User: The target is an HTH hxlR-type domain-containing protein from Sphingomonas.

Target sequence: MTISDDCAVTREDPLEKIEGRWTLQILLRLNAGEHRFSDLRSAIPRVSANILTDRLRTLERAGLVERRHLPPPHASHIYMLADLAAGLKPALDALSRWCAETRKAPLPARSTG

Starting binder: QEDAREKIKRAIRLFETPRNREEIRRELRRMFGNDDLTDALLELFEAGREERDRRRRRLIRVFIRRFFRFFFEWRRERQ

All structures and binding outcomes here are computed predictions, not measurements.

What happens with serine in place of the binder's Asn34, phenylalanine in place of Ile60 and histidine in place of Arg78?

Model: The model rates this design less likely to bind. Loop residue 34 loosens its hold on target Trp98. In helix 4, Phe60 gains contact with target Gly87 and Leu88, while residue 78 trades faint contact with target Thr102 and Arg103 for faint contact with Leu107 and Pro108. No single change can be blamed, and the starting binder remains the parent.

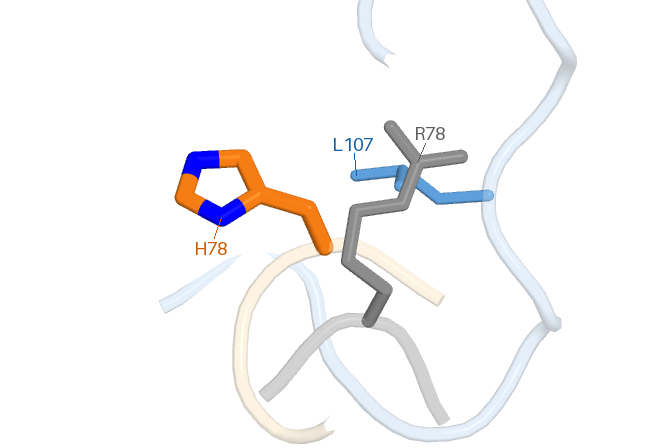
Histidine in place of Arg78 near target Leu107, with the old side chain gray (overlaid on the new pose), the new one orange and the target blue. The close-ups each come from a single predicted structure, whose polar contacts are dashed; the text goes by what most predictions agree on, which may be fewer bonds.

User: And aspartate in place of Arg56?

Model: Binding is less likely, by the model, so the parent stays. Arg56, in helix 4, rests against target Leu84. The aspartate design cannot be placed reliably, so any explanation is tentative, but nearby target Asp83 may repel it.

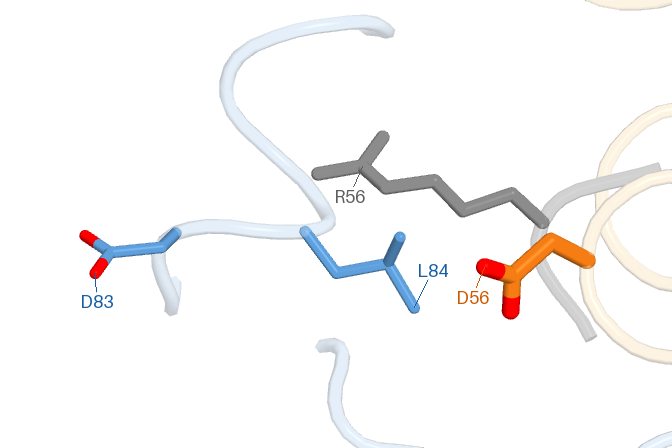
Aspartate in place of Arg56, with target Asp83 and Leu84.

User: What about histidine in place of Arg78 alone?

Model: This design is far more likely to bind, by the model, and becomes the parent. Histidine settles against target Arg103, which arginine only grazes, and binder Asp36 gains contact with target Ala94. Removing a positive charge beside Arg103 plausibly helps. The first design's setback therefore seems to involve Ser34, Phe60 or both.

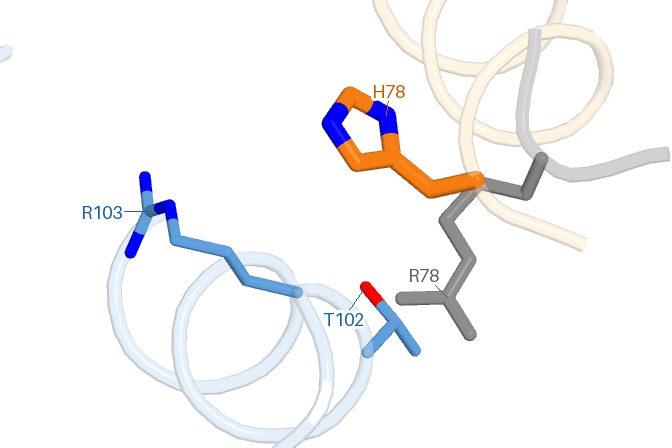
Histidine in place of Arg78, with target Thr102 and Arg103.

User: Valine in place of Ala11?

Model: The model finds binding much less likely, and the parent stands. Neither side chain keeps contact with the target from helix 1, yet binder Leu37, Phe67 and Phe70 lose target Leu95, Ala91 and Gln25, respectively. Valine's bulk may disturb the binder's own packing.

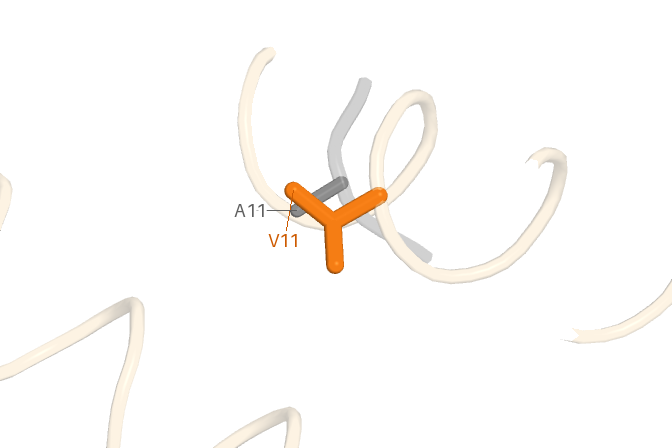
Valine in place of Ala11, with no target residue close enough to draw.

User: How about glycine in place of Ala40, isoleucine in place of Val62 and leucine in place of Arg66?

Model: Together they make binding more likely, by the model, and all pass into the new parent. Residue 40, in helix 3, still only skims the target. In helix 4, the longer Ile62 keeps target Leu15 and Ile18 and adds Glu19, which Leu66 touches as arginine did. Binder Arg55 gains a salt bridge to target Asp13. Fuller nonpolar packing may help, but credit cannot be divided.

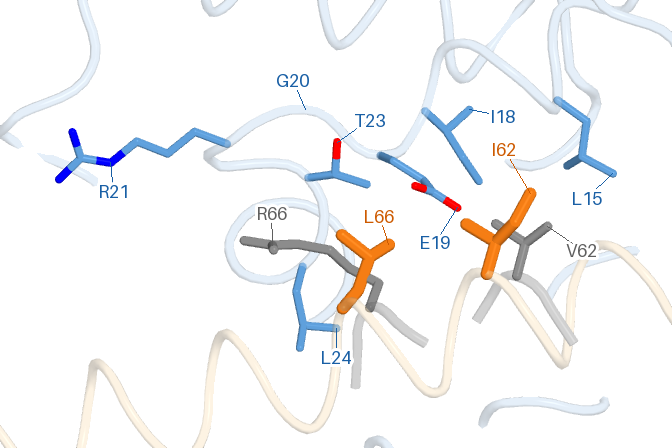
Isoleucine in place of Val62 and leucine in place of Arg66, with target Leu15, Ile18 and Glu19 among the residues shown.

User: Isoleucine in place of Phe70?

Model: The design is far less likely to bind, by the model, and is dropped. From helix 4, the ring spans target Leu24, Gln25, Leu28, Leu95 and Cys99. Isoleucine keeps only Leu24 and picks up Leu107, apparently too small to fill this largely hydrophobic pocket.

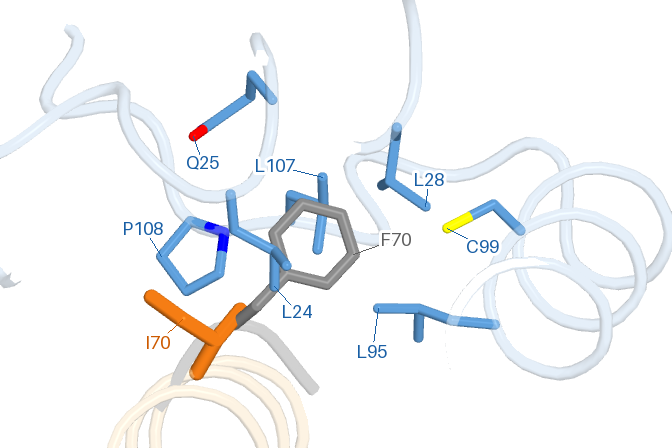
Isoleucine in place of Phe70, with target residues including Leu24, Leu28, Leu95 and Cys99.

User: Lysine in place of Leu37, lysine in place of Arg55 and alanine in place of Leu66?

Model: The modelled chance of binding falls sharply, so the parent stays. Leu37, in helix 3, normally lies against target Ala94, Leu95 and Trp98, while Arg55 pairs with target Asp13 and Leu66 meets target Glu19. A charge on Leu37's hydrophobic patch could be costly, but the new arrangement is too uncertain to read, and the changes are confounded.

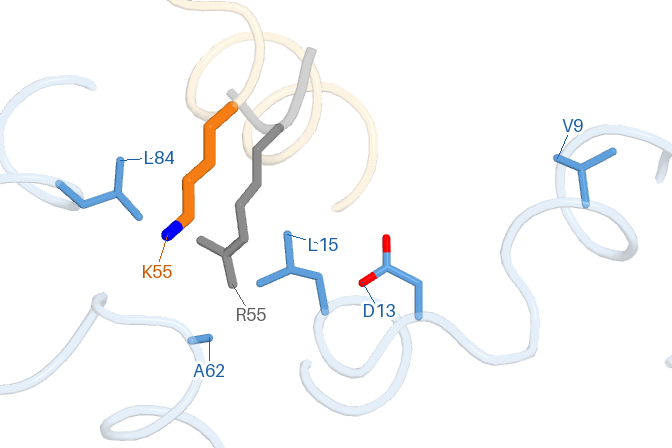
Lysine in place of Arg55, with target residues including Asp13, Leu15 and Ala62.

User: Isoleucine in place of Asn34?

Model: Binding becomes less likely, by the model, and asparagine stays. It only brushes target Trp98 and Glu101, whereas isoleucine presses against Trp98. However, binder Asp36 loses target Ala94, and binder Trp74 loses target Cys99. The added contact may come at its neighbors' expense.

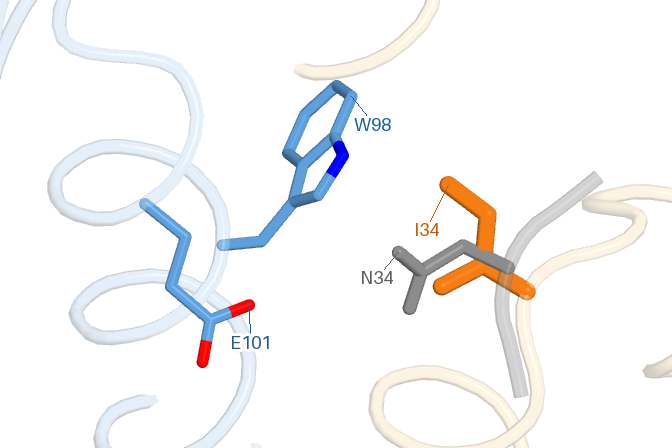
Isoleucine in place of Asn34, with target Trp98 and Glu101.

User: Tyrosine in place of Leu37?

Model: By the model, this design is much less likely to bind, so leucine remains. Tyrosine keeps target Leu95 and Trp98 but loses Ala94. Binder Asp36 also loses its salt bridge to target Arg97, and binder Leu44 leaves target Leu88, suggesting that the larger ring unseats helix 3.

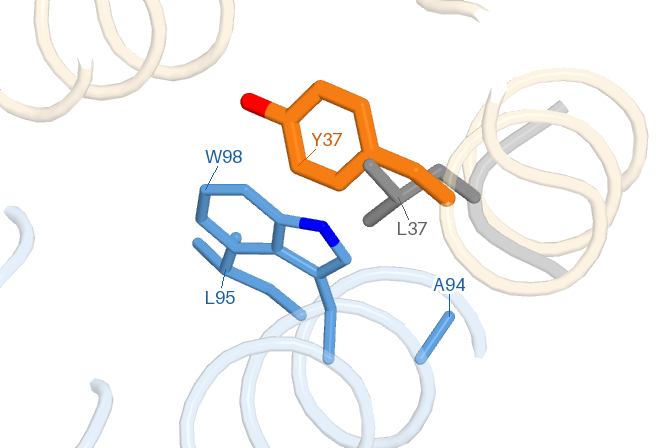
Tyrosine in place of Leu37, with target Ala94, Leu95 and Trp98.

User: What about isoleucine in place of Gly40, leucine in place of Phe63 and alanine in place of Arg69?

Model: The model makes binding far less likely, and none is kept. Phe63, in helix 4, nestles among target Leu24, Leu88, Ala91 and Leu92, of which leucine retains only Leu92. Ala69 gives up arginine's hydrogen bond to the target's Glu19 backbone. Ile40 meets target Ala94, and the binder shifts position. An underfilled pocket and crowding at 40 could both contribute.

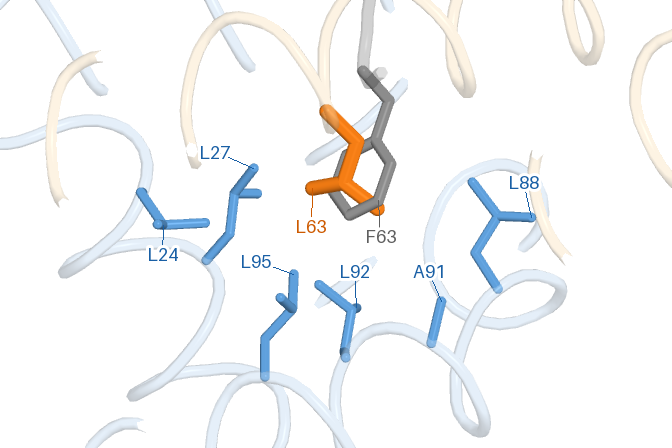
Leucine in place of Phe63, with target residues including Leu24, Leu88, Ala91 and Leu92.

User: Methionine in place of Arg56, asparagine in place of Leu66 and glutamate in place of Phe71?

Model: This combination is much less likely to bind, by the model, and the parent stands. Along helix 4, residues 56 and 66 now only graze their target partners, Leu84 and Glu19. Glu71 still meets target Trp98, but offers a charge where an aromatic ring lay. Each could plausibly hurt.

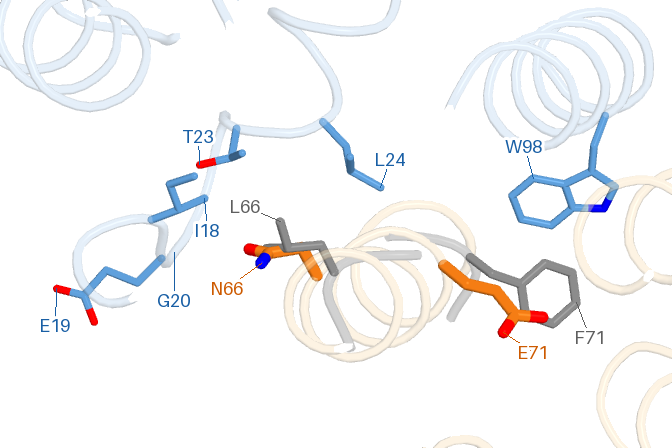
Asparagine in place of Leu66 and glutamate in place of Phe71, with target residues including Glu19 and Trp98.

User: Isoleucine in place of both Leu37 and Phe67, with glutamine in place of Glu73?

Model: The predicted likelihood of binding drops steeply, so these are dropped. Ile37 keeps leucine's partners, and residue 73 has no lasting target contact either way. In helix 4, residue 67 abandons target Ala91 and Leu95 for Leu24. Losing that ring is the most visible suspect, though it is not tested alone.

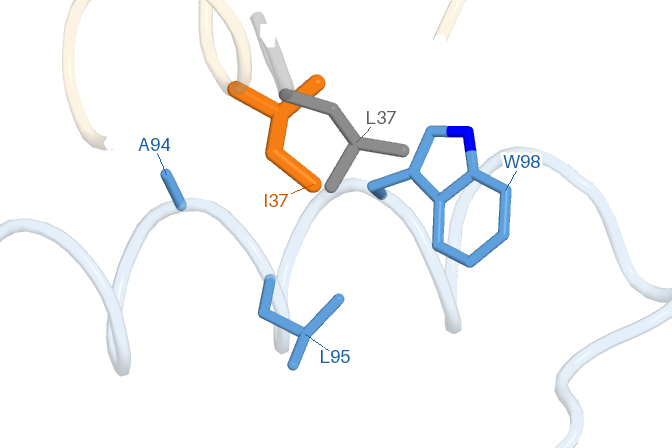
Isoleucine in place of Leu37, with target Ala94, Leu95 and Trp98.

User: Lysine in place of Arg55 by itself?

Model: It leaves the design less likely to bind, by the model, and arginine stays. From helix 4, arginine forms a salt bridge with target Asp13, lies against Leu15 and hydrogen-bonds to the Ala62 backbone. Lysine keeps the charge but makes only glancing contacts, probably because it lacks arginine's reach and broad hydrogen-bonding tip.

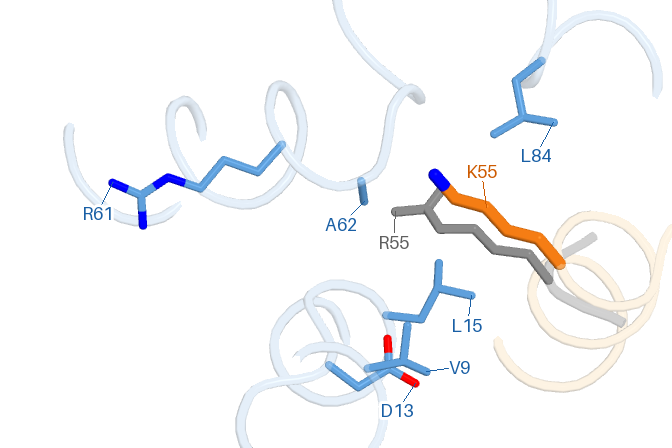
Lysine in place of Arg55, with target residues including Asp13, Leu15 and Ala62.

User: Methionine in place of Asn34?

Model: The model judges binding far less likely, so the parent is unchanged. Methionine leans on target Trp98 more firmly than asparagine, but binder Asp36 loses both target Ala94 and its salt bridge to Arg97. As with isoleucine, a hydrophobic side chain here seems to disturb neighboring contacts.

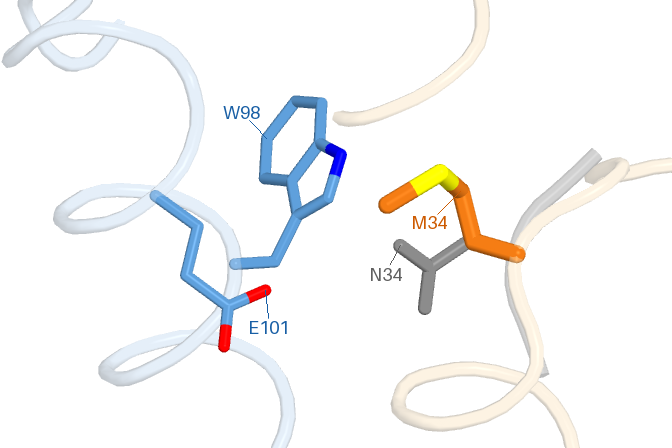
Methionine in place of Asn34, with target Trp98 and Glu101.

User: Tryptophan in place of Phe63?

Model: Binding is much less likely, by the model, and phenylalanine remains. Tryptophan keeps target Leu24, Leu88 and Leu92 but exchanges Ala91 for Leu27. Binder Phe67 also loses Ala91, and binder Trp74 loses its hydrogen bond to target Thr102. The bigger ring probably overfills the pocket.

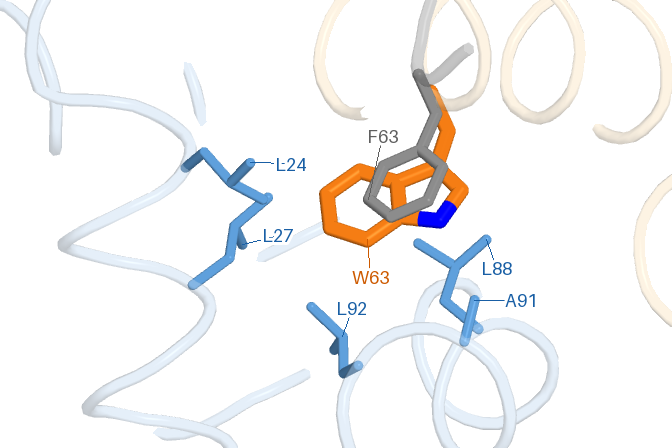
Tryptophan in place of Phe63, with target Leu24, Leu27, Leu88, Ala91 and Leu92.

User: Glutamine in place of Glu43?

Model: This design is more likely to bind, by the model, and becomes the parent. Both side chains touch target Pro90 from helix 3, and binder Arg69 loses its hydrogen bond to the target's Glu19 backbone, so the contacts do not explain the gain. A neutral amide may simply suit the nonpolar proline better.

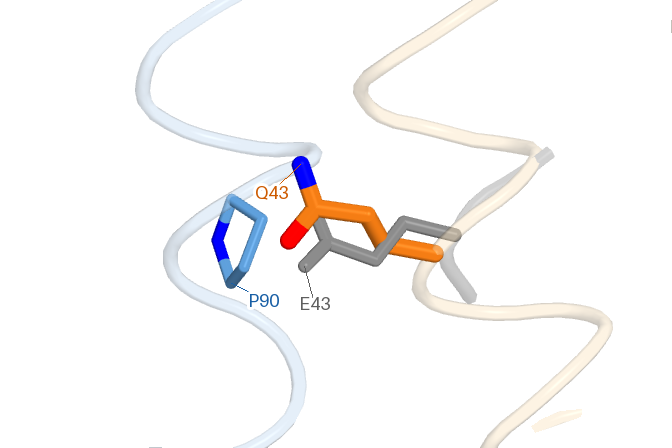
Glutamine in place of Glu43, with target Pro90.

User: Which design is best overall?

Model: That last one, carrying Gly40, Gln43, Ile62, Leu66 and His78. By the model, it is far more likely to bind than the starting binder, and its interface is confidently predicted.

Final sequence: QEDAREKIKRAIRLFETPRNREEIRRELRRMFGNDDLTDGLLQLFEAGREERDRRRRRLIRIFIRLFFRFFFEWRREHQ

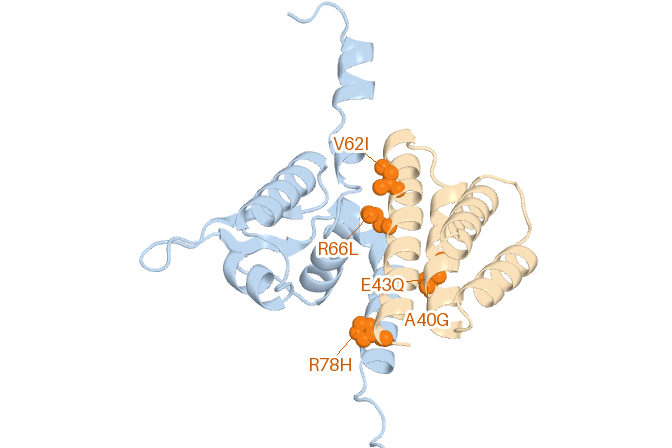
The whole final complex, with the target pale blue, the binder pale orange and the side chains that differ from the start as orange spheres.

User: What does this target want from a binder?

Model: The predictions favor a closely fitted hydrophobic face on helix 4. Phenylalanine suits both 63, against target Leu88, Ala91 and Leu92, and 70, against target Leu24, Leu28 and Cys99. Binder Leu59, Ile62, Phe67, Phe71 and Trp74 extend that face from target Leu15 to Trp98, although their individual contributions are not isolated. On helix 3, leucine at 37 fits target Ala94, Leu95 and Trp98.

Around the edges, the model favors arginine at 55 for target Asp13 and the Ala62 backbone, neutral glutamine at 43 and histidine at 78. Better designs also retain binder Asp36's salt bridge to target Arg97.

The predictions argue against shrinking Phe70, enlarging Phe63 or Leu37, placing aspartate at 56, putting isoleucine or methionine at 34, and swapping Ala11 for valine, even though it lies away from the interface.